Shaping a minibinder for a peptidase C39-like domain-containing protein

A phenylalanine sits on a loop of the target, a peptidase C39-like domain-containing protein, where leucine, methionine and tyrosine side chains of a 73-residue minibinder gather around it. The binder's second and third helices form the interface. All structures and binding effects here come from computer prediction, not laboratory measurement.

Target sequence: MKYLFCLLCLIIIGCNKSKVESDNNVISEKLEIKKIPYKEFLMSINKKTAEEKKNYLFKFINYDVPNYWMSTPWSFNGTSREPQKSTIACGYFVTNTLTDFGFDINRTYLAQQASSVMIKKLCKNIKYFSSREDLEKYILSENKNQVYIVGLDFHTGFITRDNKDTYFIHSNYIKNKAVVKELTQASQALNASKTFMIGTLNY

Starting binder: NILEIVEKILKYLAEHANFSNPSIKFEYNTVVSLVPLIKAAIEEDDEETVENLAKMFFKYAKELLKEMEEDAQ

Modelled complex:
Amino acid sequence: MKYLFCLLCLIIIGCNKSKVESDNNVISEKLEIKKIPYKEFLMSINKKTAEEKKNYLFKFINYDVPNYWMSTPWSFNGTSREPQKSTIACGYFVTNTLTDFGFDINRTYLAQQASSVMIKKLCKNIKYFSSREDLEKYILSENKNQVYIVGLDFHTGFITRDNKDTYFIHSNYIKNKAVVKELTQASQALNASKTFMIGTLNY
Amino acid sequence: NILEIVEKILKYLAEHANFSNPSIKFEYNTVVSLVPLIKAAIEEDDEETVENLAKMFFKYAKELLKEMEEDAQ
Repeated sequence: MKYLFCLLCLIIIGCNKSKVESDNNVISEKLEIKKIPYKEFLMSINKKTAEEKKNYLFKFINYDVPNYWMSTPWSFNGTSREPQKSTIACGYFVTNTLTDFGFDINRTYLAQQASSVMIKKLCKNIKYFSSREDLEKYILSENKNQVYIVGLDFHTGFITRDNKDTYFIHSNYIKNKAVVKELTQASQALNASKTFMIGTLNY
Repeated sequence: NILEIVEKILKYLAEHANFSNPSIKFEYNTVVSLVPLIKAAIEEDDEETVENLAKMFFKYAKELLKEMEEDAQ
């Protein structure tokens, strides 16, 4: 409790003081993809039919979003519409990227709600867990190549199941305060949470 | 004064929430998680952060109360 309190205090006080450690277990997955400008990329997404988007959502969240958004700085009030332009908070990272993909949502309203409100509105098959290990067991018992939204005590982001690996893709508020893609078992944000709410995201 | 209001609301939530409902349990934990943050902001004399966190606390507490009412039906 007091340890978690100290971490949370750093978030509130220290929009500017945050250095815990720079150790980041982000997966060094390198995608050799020709990187066109983000707006141009989104035009190609917007040309997809609804059926094509249903089949593309996993690749978009698991590969394209990290490819563009990785290292975009986090801030408590960050609302950046574009990667690398300014800072982005955890809720806005989720609702902004989903708006960009073509979900019909109120980006700002949902980003400002508790993660439970966002998950109930956007997801199906909602489950609750009290440990990261049980959360991971659930995901690994499900279909491969799935996208989830997860809610933590006071944080949110995407989880993807990529074959046998599970990734947390989020605007990270602990240690390297930026958008990251990391293995769930290596995530300090997941390890810091006492409760977990997860929903399956489909287009 | 803000802490006094916050703690009264938490006492009400703790006394009336059905913690066997996992959604209510999750949302309660979200609301509780804001209290240490508000306390820290007060200690730092950061009035803007206190105001912002208090607004979040009341918003999240209101959402929890709505779910508690639905659960009781």

That phenylalanine is target F154. Nearby, target Y128, G151, L152, T195, F196 and M197 form a pocket around binder F26. Each step changes the parent sequence, meaning the best binder so far, and is judged against it. Changes carry forward only when they improve on it.

Q: Step 1 changes binder F26, in the pocket, and S33, which grazes target D153 and F154. In the model, does F26H+S33A tighten or loosen the complex?

A: It loosens the modelled complex. H26 hydrogen-bonds to target T195 but loses S116, G151 and F196, while A33 rests against target D153. Reduced pocket packing may contribute, though neither change is tested alone.

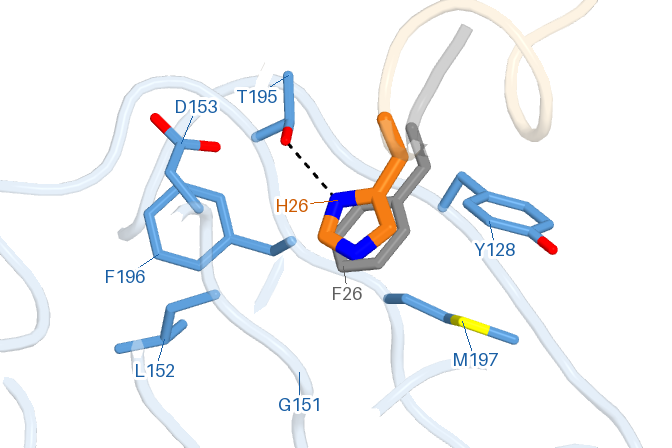
F26H, with the old side chain gray, the new one orange, and target Y128, G151, L152, D153, T195, F196 and M197 blue. Only one of the repeated predictions is pictured each time, with dashes for its possible hydrogen bonds; only those that persist from model to model count as bonds in the text.

Q: In helix 2, binder E27 hydrogen-bonds to target S116 and forms a salt bridge with K120, while binder E44 has no lasting contact. Does E27P+E44L improve recognition?

A: No, predicted recognition worsens greatly, and the binder cannot be reliably placed. Proline lacks the backbone hydrogen that helices rely on, so it may distort this stretch.

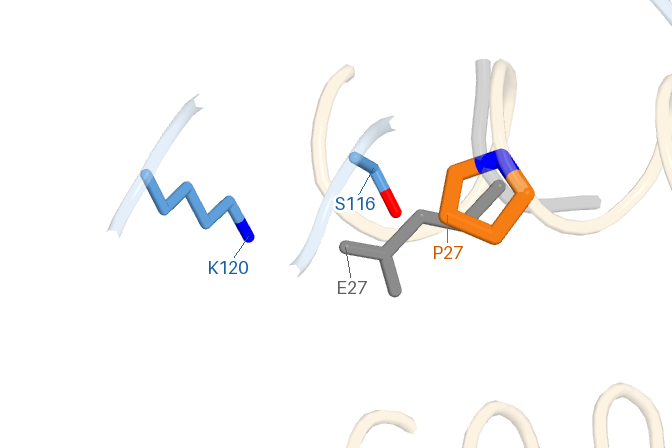
E27P with target S116 and K120.

Q: Binder N29 lies against target T195, and A40, further along helix 2, is off the interface. What's the verdict on N29S+A40V?

A: Neutral. Predicted binding is about the same. S29 gains hydrogen bonds to target D153 and T195, but binder S23 and T30 lose theirs to target Y128 and D153, which may cancel the gain.

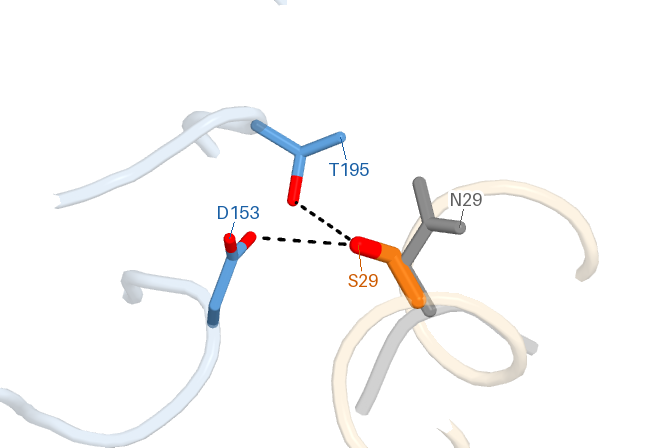
N29S with target D153 and T195.

Q: Binder F26 occupies the pocket, and K59 in helix 3 hydrogen-bonds to the backbone of target Q112. Is it true, as my colleague thinks, that F26L+K59R binds more poorly than the parent sequence?

A: Yes, predicted binding is much weaker. R59 keeps the backbone bond, but L26 misses target S116, Y128 and F196. Leucine may cover this surface less well than a flat ring.

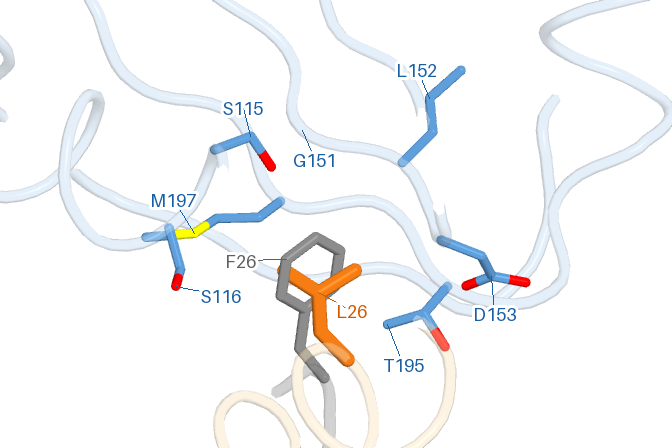
F26L with nearby target residues, including G151, L152, T195 and M197.

Q: In helix 2, binder T30 hydrogen-bonds to the backbone of target D153, while E44 lies outside the interface. Does T30K+E44Q tighten or loosen the modelled complex?

A: It loosens the modelled complex severely, leaving no trustworthy arrangement to inspect. A long lysine may not fit so close to the target's backbone.

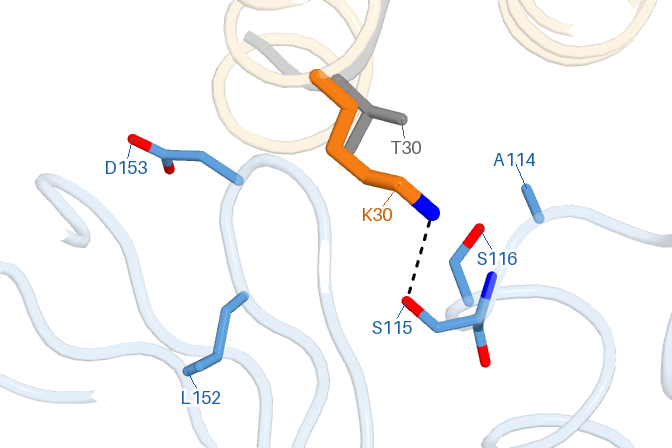
T30K with target A114, S115, S116, L152 and D153.

Q: Step 6 changes binder E27, partner of target S116 and K120, and binder N29, beside target T195. Does E27L+N29S confer improved recognition?

A: Yes, predicted recognition improves, and this becomes the parent sequence. L27 only brushes target A114 and S116, S29 stays against target T195, and binder N52 meets target F76. Since N29S was neutral alongside A40V, replacing the glutamate may matter more, perhaps because partly burying its charge costs more than the salt bridge repays.

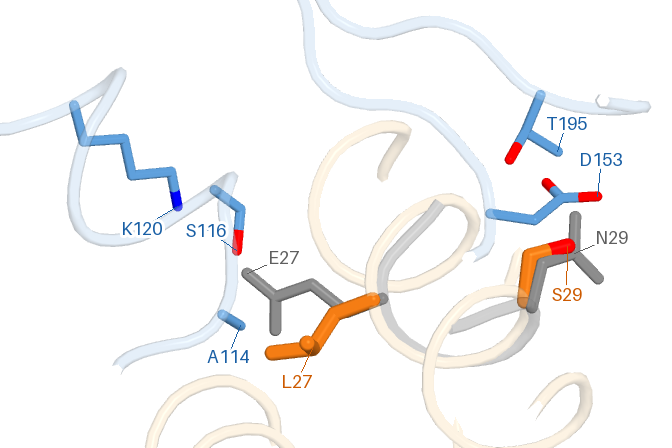
E27L+N29S with target A114, S116, K120, D153 and T195.

Q: Binder L27 skims target A114 and S116, and binder S33 now sits against target D153, hydrogen-bonding to its backbone. What's the verdict on L27N+S33G?

A: Unfavourable, with much weaker predicted binding. N27 hydrogen-bonds to target S116, but binder positions 30 and 33 both lose their bonds to target D153. Glycine may also make the helix less stable here.

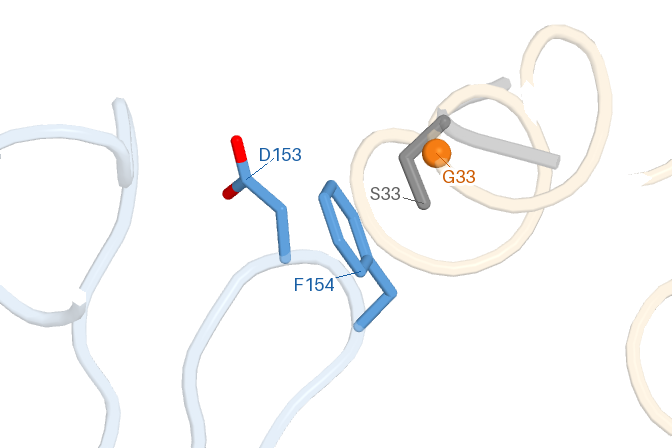
S33G with target D153 and F154.

Q: Binder F26 sits in the pocket, and L53 in helix 3 leans on target F76. My colleague thinks F26H+L53Y binds more poorly than the parent sequence. Do you agree?

A: Yes, far more poorly in the prediction. H26 hydrogen-bonds to target T195 and Y53 keeps target F76, but the binder shifts and its S33 leaves target D153. Satisfying the polar histidine may pull the helix out of position.

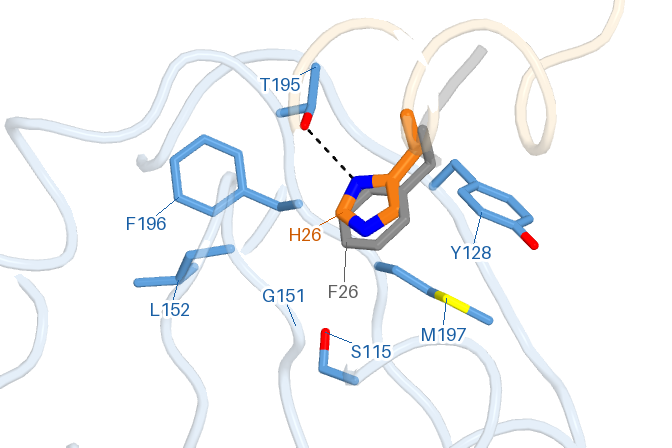
F26H with target S115, Y128, G151, L152, T195, F196 and M197.

Q: Step 9 changes the binder's pocket residue F26 along with L37, which presses on target F154 from helix 2. Does F26H+L37V tighten or loosen the complex?

A: It loosens the predicted complex. H26 hydrogen-bonds to the backbone of target G151 but loses S116 and L152, while V37 still reaches target F154. The binder shifts again, suggesting an imperfect fit.

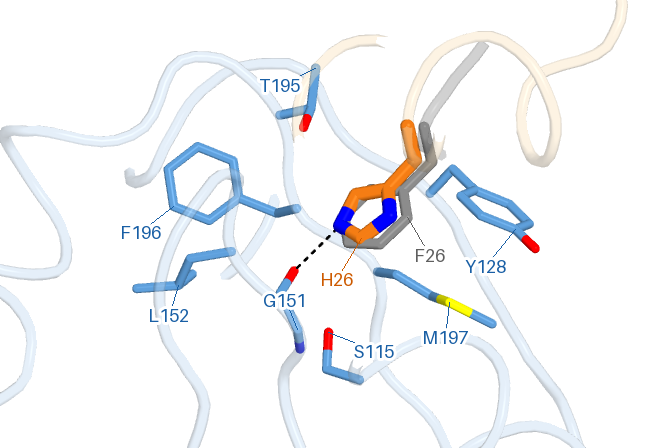
F26H among target S115, Y128, G151, L152, T195, F196 and M197.

Q: Binder T30, one helical turn from F26 in the pocket, touches target D153 and hydrogen-bonds to its backbone. Does F26H+T30G improve recognition?

A: Yes, predicted recognition improves greatly, and both changes join the parent sequence. H26 now hydrogen-bonds to both target T195 and the G151 backbone. G30 makes little contact, while binder S33 gains target F154 and binder N52 hydrogen-bonds to target N77. Removing the threonine side chain may let the helix settle where histidine can make both bonds. That would fit the losses with H26 while T30 remained, although T30G is never tested alone.

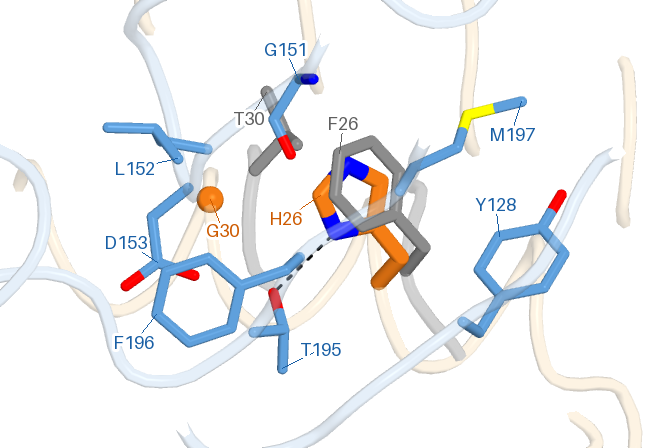
F26H+T30G with target Y128, G151, L152, D153, T195, F196 and M197.

Q: Neither binder A41 in helix 2 nor E51 in helix 3 consistently touches the target. What's the verdict on A41F+E51R?

A: Unfavourable, with much weaker computed binding. Neither new residue engages the target, yet binder K59 loses target Q113, and binder Y60 loses its hydrogen bond to the backbone of target S115. The effect is presumably indirect.

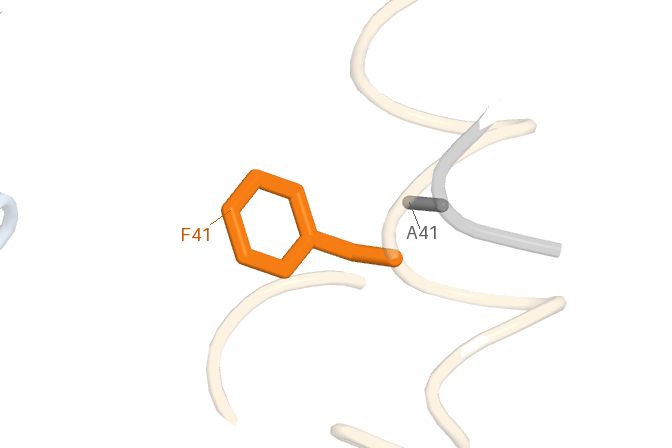
A41F, with no target residue close enough to draw.

Q: Binder E44 has no regular partner, and L53 touches target F76. Is my colleague correct that E44A+L53Y binds more poorly than the parent sequence?

A: No, predicted binding is comparable, so the parent stays. Y53 rests on target F76 as leucine did, suggesting that either side chain can supply this contact.

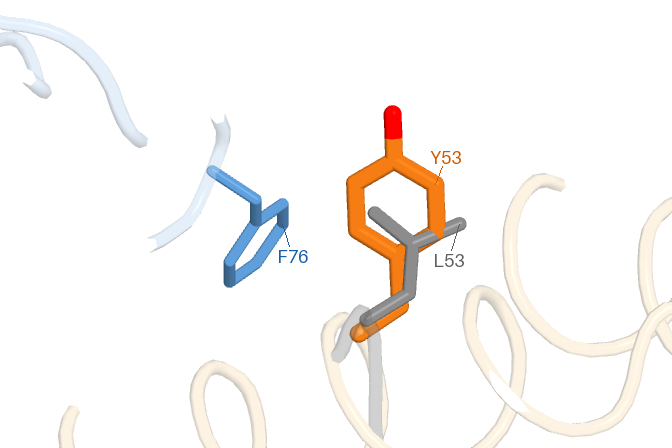
L53Y with target F76.

Q: Binder A41 is off the interface, while K59 now lies along target Q112 and Q113. Does A41F+K59V tighten or loosen the complex?

A: Neither; modelled binding is essentially unchanged. F41 stays clear of the target, and V59 keeps target Q113 while giving up Q112. Lysine's charge seems dispensable in this combination.

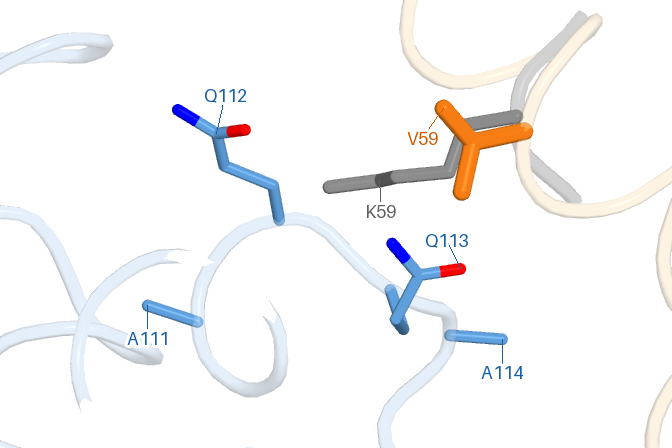
K59V with target A111, Q112, Q113 and A114.

Q: Binder L37 contacts target F154, and A41, a turn further along, has no lasting contact. Does L37V+A41F confer improved recognition?

A: No, predicted recognition worsens sharply. The shorter V37 hardly reaches target F154, and binder K59 and Y60 lose their links to target Q113 and S115. Poorer cover of F154 may contribute, but so may the bulky F41.

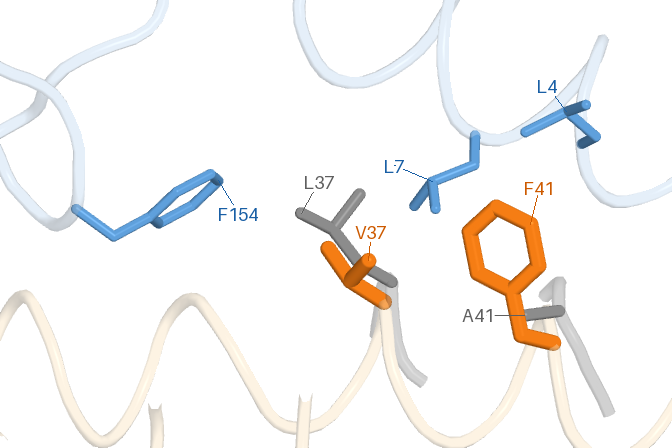
L37V+A41F with target L4, L7 and F154.

Q: Binder P36 in helix 2 is outside the interface, and L53 meets target F76. What's the verdict on P36A+L53Y?

A: Neutral. Predicted binding is much the same. Y53 keeps target F76, and A36 finds no partner. Elsewhere, some packing gives way to hydrogen bonds, apparently an even trade.

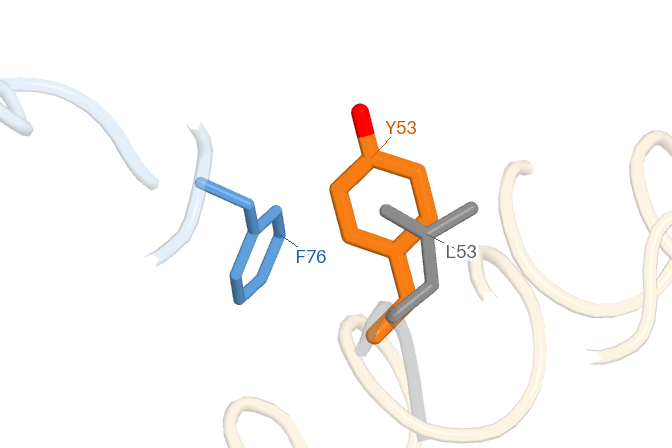
L53Y beside target F76.

Q: Binder P22, early in helix 2, rests on target Y128, and E67 in helix 3 forms a salt bridge with target K120. Does P22N+E67R bind more poorly than the parent sequence, as my colleague thinks?

A: Yes, predicted binding is far weaker, and no dependable placement emerges. Arginine may repel target K120, and asparagine may suit the Y128 ring less well than proline. These effects cannot be separated here.

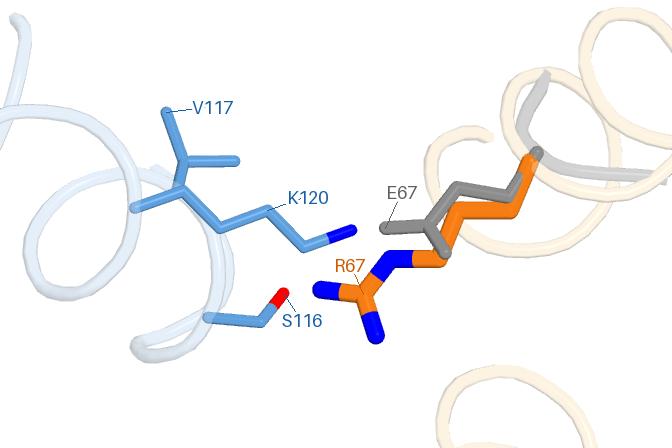
E67R, laid onto the earlier design's pose, with target S116, V117 and K120.

Q: Binder E7 in helix 1 and A41 in helix 2 both lack stable target contacts. Does E7Q+A41F tighten or loosen the complex?

A: It loosens the modelled complex greatly. Both positions remain off the interface, yet binder S33, K59 and Y60 lose links to target D153, Q113 and S115, respectively. The contacts do not reveal why, and A41F was tolerated alongside K59V.

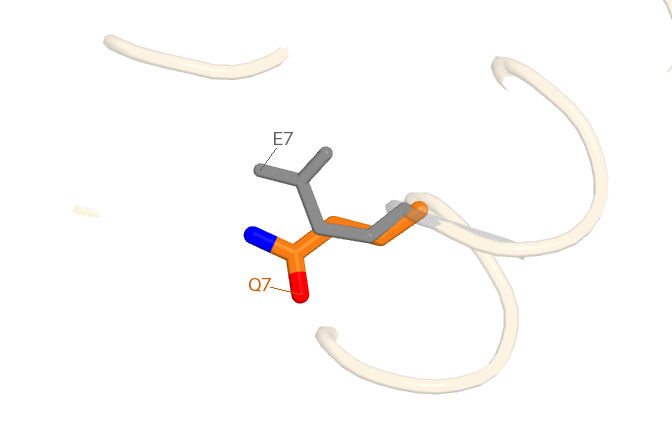
E7Q, with no target residue close enough to draw.

The best design comes from step 10. It carries F26H+E27L+N29S+T30G and is predicted to bind far better than the start, with a confidently modelled interface.

Final binder: NILEIVEKILKYLAEHANFSNPSIKHLYSGVVSLVPLIKAAIEEDDEETVENLAKMFFKYAKELLKEMEEDAQ

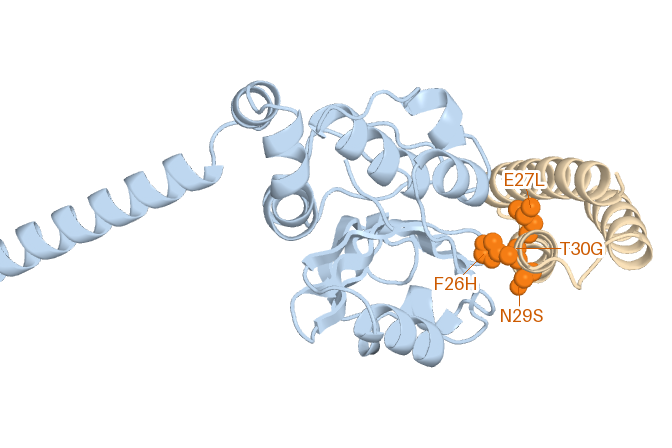
The whole final complex, with the target pale blue, the binder pale orange and side chains that differ from the start as orange spheres.

The predictions favour a flat ring at binder position 26, in the pocket around target Y128 and M197. Histidine, bonding to target G151 and T195, does best when paired with glycine at binder position 30; with threonine there, the phenylalanine designs fare better. Leucine at binder position 27 and serine at 29 are favoured as a pair.

Around target F154, the favoured binder offers hydrophobic L34, L37, M56 and Y60, with Y60 also bonding to the backbone of target S115. It keeps P22 against target Y128 and the acidic E67 opposite target K120. In this setting, binder position 53 accepts leucine or tyrosine against target F76, and 59 can reach target Q113 with lysine or valine.

The predictions argue against leucine at binder position 26, proline at 27, lysine at 30, removing the serine at 33, valine at 37 and arginine at 67, though each was tested only with a second change. Phenylalanine at 41 also usually accompanies a large predicted loss, so even positions away from the target deserve care.